# Molecular Recognition of a Gallaecimonas D,D-Carboxypeptidase by a Nanobody

The target is a peptidase of the M15B/M15C group, a VanY/endolysin-type D,D-carboxypeptidase from Gallaecimonas.

Target sequence: MSDFSSDSWPDLVLTGRYVGHLRDLGGQRLAAATASAFETLQAAARKDGFALTIASSFRDFERQEQIFSGKWRGVRPVHDDAGRPLDLAAMSDEQKLLAILRFSALPGASRHHWGTDLDLYCARAQGSAPLGLTPQEYGPGGSQHDFALWLRDAAPGFDFFLPYDQDRGGVAVEPWHLSYAPQAVPLLKRLSVGKLADTLNYGQVTGREVIVPRLEELMARFITNVSEP

Starting nanobody sequence: QVQLVESGGGLVQAGGSLRLSCAASGSISSIYSMGWYRQAPGKQRELVAVINREGRTLYADSVEGRSTISSDNAKNTVYLQLSSLKPEDTAVYYCNAEILPPGSTPIYYEYWGQGTQVTVSS

No laboratory measurements stand behind this account: the structures and the binding outcomes alike are computational predictions. Residues are numbered sequentially along each chain as shown.

## CDR3 and the facing target loop

The first mutant carries P101R, in CDR3 of the starting nanobody, which serves as the first template. As a variant of the template, P101R is predicted to be a weaker binder of the target. In the template, binder P101 rests against target G132, a small residue in a loop. The model gives no reliable placement for R101, so its new contacts cannot be described. A long, charged side chain may simply be too large for the place that proline fills. The template is unchanged.

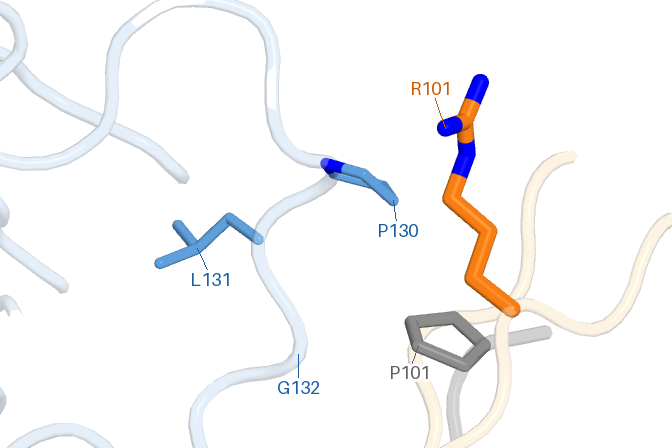
Close-up of P101R, with the old side chain in gray, the new one in orange, and target residues P130, L131 and G132 in blue. Only one of the repeated predictions is pictured each time, with dashes for its possible hydrogen bonds; a bond that most other predictions lack is treated as absent in the text.

The next mutant carries I107Y, further along CDR3. So, the I107Y variant versus the template: the two are predicted to bind about the same. Binder I107 lies against target L133, a contact between two aliphatic side chains. Where Y107 goes is not reliably modelled, but its aromatic ring may offer enough nonpolar surface to stand in for isoleucine. With no predicted gain, the substitution is not carried forward.

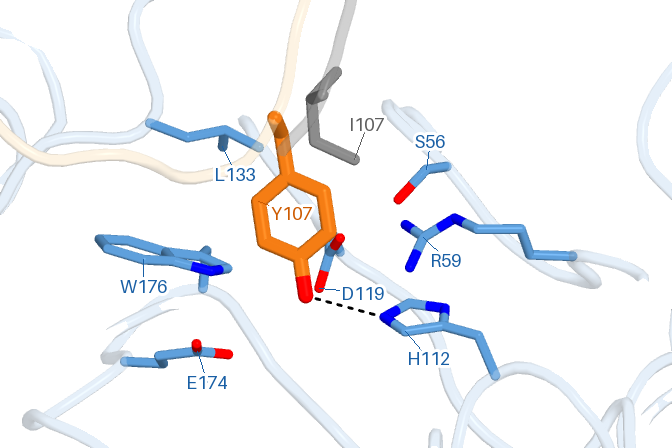
Close-up of I107Y, with target residues S56, R59, H112, D119, L133, E174 and W176.

The third mutant carries Y108D, at the neighbouring CDR3 position. In terms of binding, Y108D is a predicted improvement over the template. Binder Y108 leans on target I67 and R76; D108 instead forms a salt bridge with target R63. Nearby, the backbone of binder S104 gains a hydrogen bond to target K71, and I107 now touches L131, while framework residue Y37 gives up its hydrogen bond to Q66. The likely reason for the gain is charge: an acidic side chain suits a basic patch, one that binder E98 already engages through R63 and R76. Y108D enters the template.

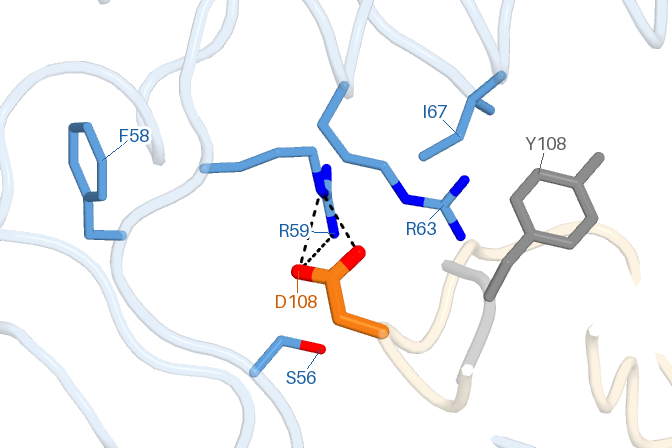
Close-up of Y108D, the old binder laid onto the new pose, with target residues S56, F58, R59, R63 and I67.

## CDR2 position 58 and the middle of CDR3

L58V lies in CDR2. From what the model says, L58V likely has no effect on binding. Both side chains, L58 before and V58 after, sit against target R73 and V75. Valine is smaller but still aliphatic, which probably explains why so little changes. A new contact between binder E110 and target R63 brings no visible benefit. The template keeps its leucine.

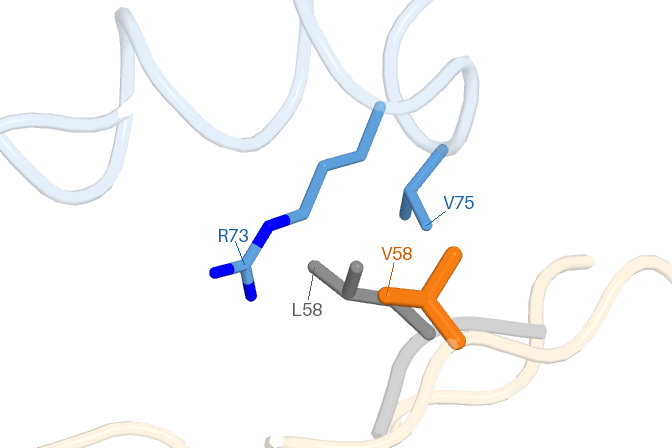
Close-up of L58V, with target residues R73 and V75.

G103R puts a large, charged side chain where CDR3 has none. In the G103R mutant, recognition of the target is predicted to be poorer. Binder G103 makes only slight contact with target H79, G132 and T134. R103 reaches H79 and F103, but around it P101 leaves G132, and S104 gives up both its backbone hydrogen bond to K71 and its contact with F103. The bulk of arginine probably disturbs its neighbours more than its own contacts repay. Glycine stays in the template.

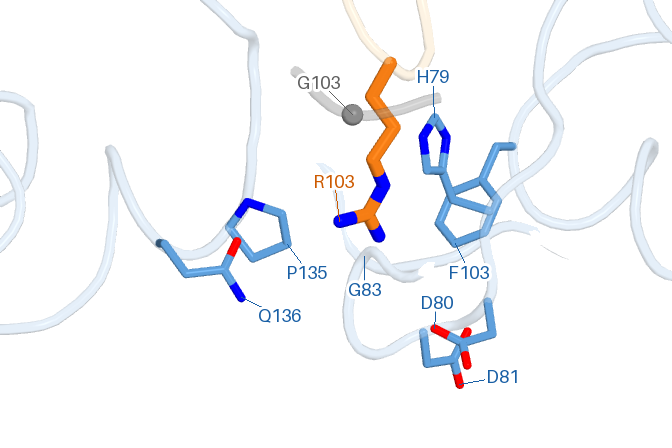
Close-up of G103R, with target residues H79, D80, D81, G83, F103, P135 and Q136.

L100Y is also in CDR3. As a variant of the template, L100Y is predicted to be a weaker binder of the target. Binder L100 lies against target R76 and P77, giving an aliphatic surface to the proline. The modelled position of Y100 is too uncertain to interpret, so the contacts do not explain the loss; tyrosine's greater size is one possible cause. The template stands.

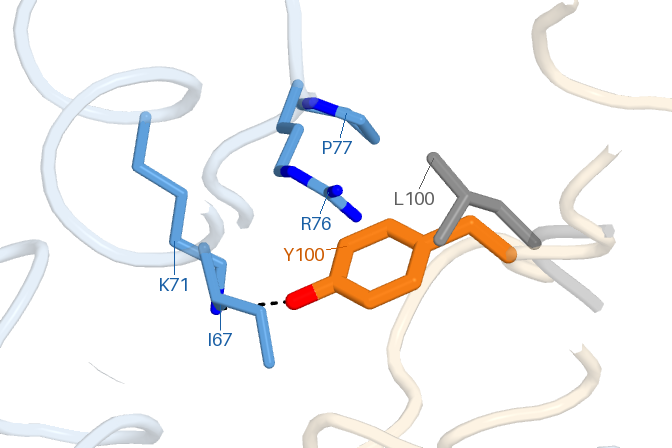
Close-up of L100Y, with target residues I67, K71, R76 and P77.

L58W returns to CDR2. So, the L58W variant versus the template: the variant is predicted to bind more weakly. The leucine it replaces touches target R73 and V75, and no dependable arrangement emerges for W58. Since the smaller valine is predicted to be tolerated here, the bulk of tryptophan is the likelier problem. Leucine is retained.

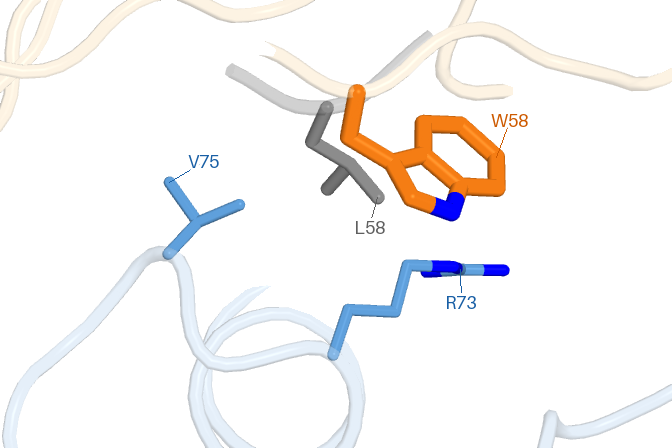
Close-up of L58W, with target residues R73 and V75.

## N52 and the centre of CDR3

The next mutant combines N52F, in CDR2, with S104Y, in CDR3. In terms of binding, N52F + S104Y is predicted to be a large step backward from the template. Binder N52 uses its side chain to hydrogen-bond the backbone of target V75. Binder S104 hydrogen-bonds K71 through its backbone, also bonds H79, and rests against F103. The model places neither new side chain reliably. Phenylalanine cannot replace asparagine's side-chain hydrogen bond, but the pair was made together, so the loss cannot be divided between them. Neither substitution is kept.

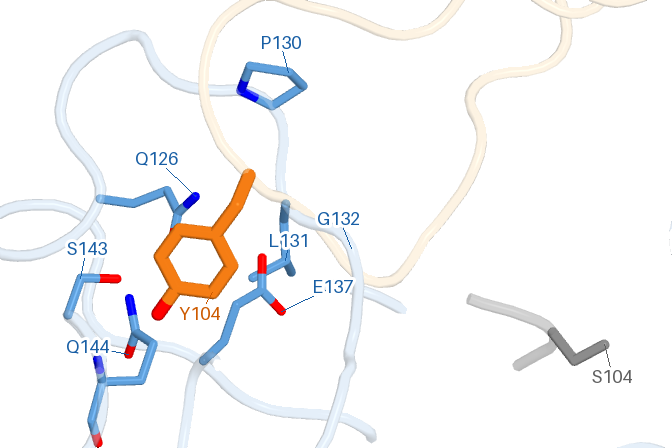
Close-up of S104Y from the double mutant, laid onto the earlier design's pose, with target residues Q126, P130, L131, G132, E137, S143 and Q144.

S104G changes position 104 alone. From what the model says, S104G likely diminishes binding. The serine's contacts with target K71, H79 and F103 are those just described; those of G104 cannot be read with any assurance. Glycine has no hydroxyl group, so losing the side chain's polar contact is a plausible cause. The template keeps S104.

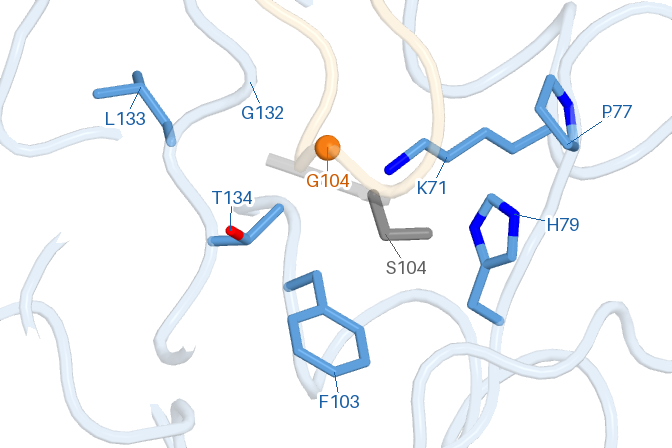
Close-up of S104G, laid onto the earlier design's pose, with target residues K71, P77, H79, F103, G132, L133 and T134.

G103V tests a small aliphatic side chain at position 103. In the G103V mutant, recognition of the target is predicted to be much poorer. The glycine's slight contacts with target H79, G132 and T134 leave little to lose directly, and V103 has no trustworthy modelled position. Together with G103R, the result suggests that this position has little room for a side chain. The contacts do not explain why valine fares worse than the larger arginine. Glycine remains.

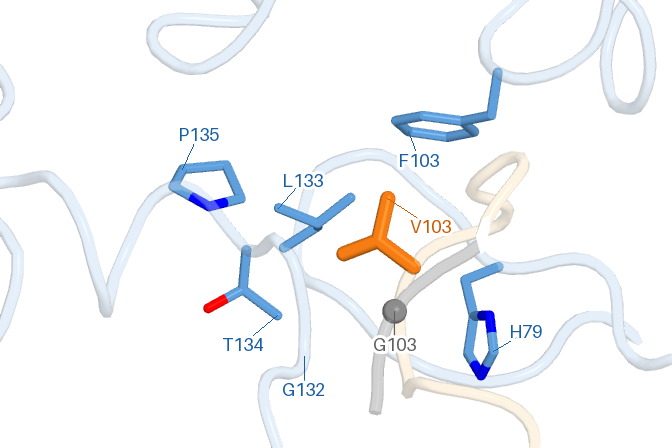
Close-up of G103V, with target residues H79, F103, G132, L133, T134 and P135.

The next mutant joins two adjacent CDR3 substitutions, T105S + P106H. As a variant of the template, T105S + P106H is predicted to be a stronger binder of the target. Before, binder T105 touches target L133 and P106 touches I67. Afterwards, S105 hydrogen-bonds K71 through its backbone, also bonds H79, and meets F103, contacts that S104 made previously. S104 now hydrogen-bonds H79 through its backbone and the backbone of G132 through its side chain. H106 reaches F103, L133, E174 and W176. An aromatic histidine plausibly suits a site containing phenylalanine and tryptophan, but this mutant alone cannot apportion the gain. Both substitutions enter the template.

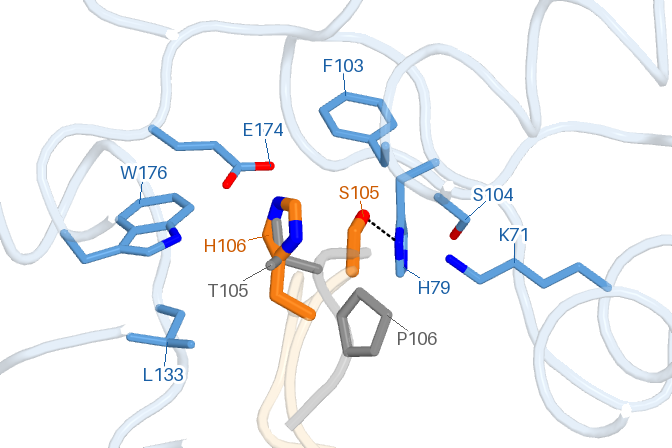
Close-up of T105S and P106H, with target residues K71, H79, F103, S104, L133, E174 and W176.

G103R is now tried again, on the updated template. So, the G103R variant versus the template: the variant is predicted to bind far more weakly. R103 gains a side-chain hydrogen bond to the backbone of target D81 and also touches P135, while binder I107 reaches A55. Against this, binder Y32 loses its hydrogen bond to the backbone of V75, and S104 loses its backbone hydrogen bond to H79. As before, the large side chain probably costs more in its surroundings than it earns. The template still has G103.

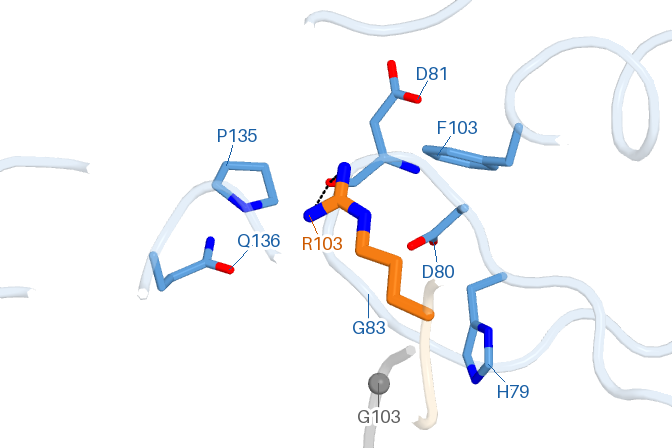
Close-up of G103R in the updated template, with target residues H79, D80, D81, G83, F103, P135 and Q136.

## CDR1 and the start of CDR2

Y32N is in CDR1. In terms of binding, Y32N is a predicted improvement over the template. Binder Y32 hydrogen-bonds the backbone of target V75 and lies against V75, R76 and P77. N32 keeps the hydrogen bond but not the broader contact. The smaller, polar side chain is evidently sufficient in the model, though the contacts do not explain why it should be better. Y32N enters the template.

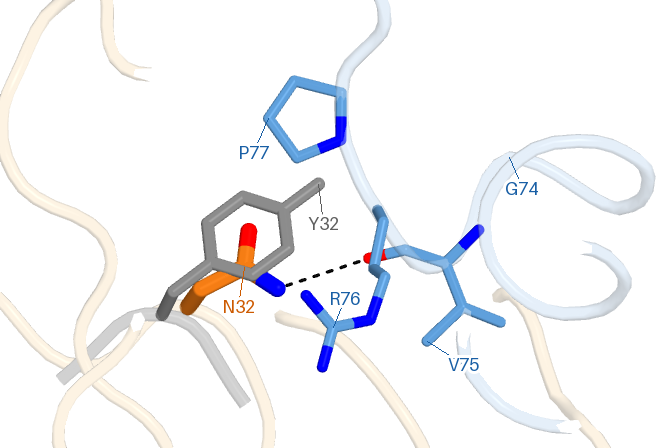
Close-up of Y32N, with target residues G74, V75, R76 and P77.

V50G is at the CDR2 end nearest the framework. From what the model says, V50G likely diminishes binding, and by a large margin. Binder V50 touches target V75, one aliphatic side chain against another. The model does not resolve the altered interface, but glycine has no side chain with which to make that contact, a probable part of the loss. Valine stays.

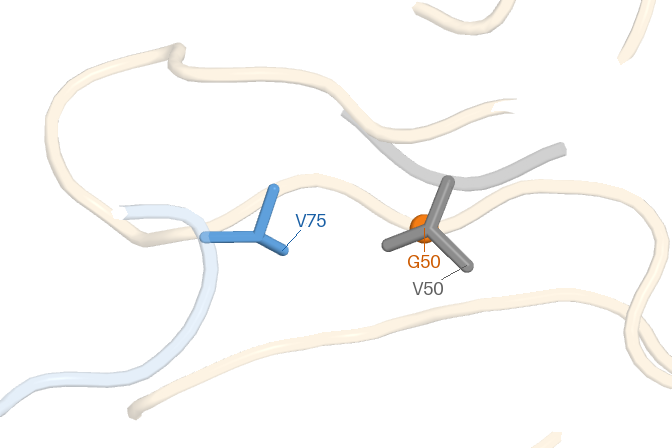
Close-up of V50G, with target residue V75.

## CDR3 position 106

H106P restores proline at position 106 while leaving S105 in place. In the H106P mutant, recognition of the target is predicted to be much poorer. H106 touches target F103, L133, E174 and W176; P106 keeps only L133. S104 also loses its hydrogen bond to the backbone of G132, and S105 its backbone hydrogen bond to K71. New contacts, including a backbone hydrogen bond from G103 to H79, do not make up the difference. Proline lacks histidine's aromatic ring, which may be what the site misses. Histidine therefore matters in this setting, while the separate share of T105S remains unknown. The template is unchanged.

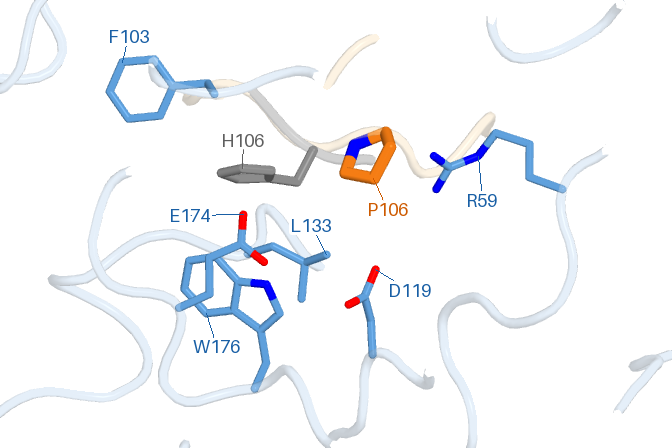
Close-up of H106P, with target residues R59, F103, D119, L133, E174 and W176.

## The final complex

The best design overall carries Y32N + T105S + P106H + Y108D, and it is predicted to bind far better than the starting nanobody.

Final nanobody sequence: QVQLVESGGGLVQAGGSLRLSCAASGSISSINSMGWYRQAPGKQRELVAVINREGRTLYADSVEGRSTISSDNAKNTVYLQLSSLKPEDTAVYYCNAEILPPGSSHIDYEYWGQGTQVTVSS

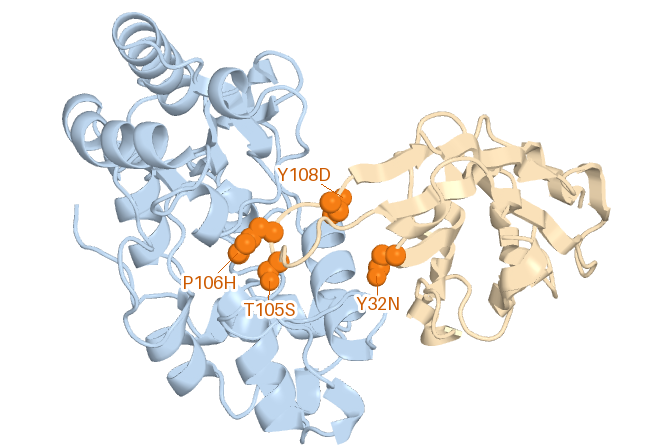
The whole final complex, with the target in pale blue, the binder in pale orange, and the side chains that differ from the start as orange spheres.

## What this target asks of a binder

The predictions favor a CDR3 that does most of the work. At position 108, they favor an acidic side chain facing target R63 and R76, alongside E98, whose own role was not tested. At 106, they favor histidine over proline, set among F103, L133, E174 and W176. Serine at 105 accompanies that histidine and makes useful-looking polar contacts with K71 and H79, but its own contribution was never isolated.

Position 104 favors serine over glycine; tyrosine there was seen only beside N52F, so its cost is uncertain. Position 103 favors glycine, since arginine, in two templates, and valine were all predicted to be harmful. Proline at 101 and leucine at 100 are favored over arginine and tyrosine respectively, whereas 107 appears to accept either isoleucine or tyrosine.

CDR1 and CDR2 mainly address the target loop around V75. There the predictions favor asparagine at 32, valine rather than glycine at 50, and a modest aliphatic residue at 58, where leucine and valine look equivalent and tryptophan does not. Asparagine at 52 makes a fitting side-chain hydrogen bond, though its importance was probed only in a double mutant.

What to avoid, on this evidence, is bulk at 58 and any of the tried side chains at 103, along with the loss of the small contacts made by V50 and S104. More contacts do not guarantee a better prediction: Y32N improves with fewer, and G103R worsens despite new ones.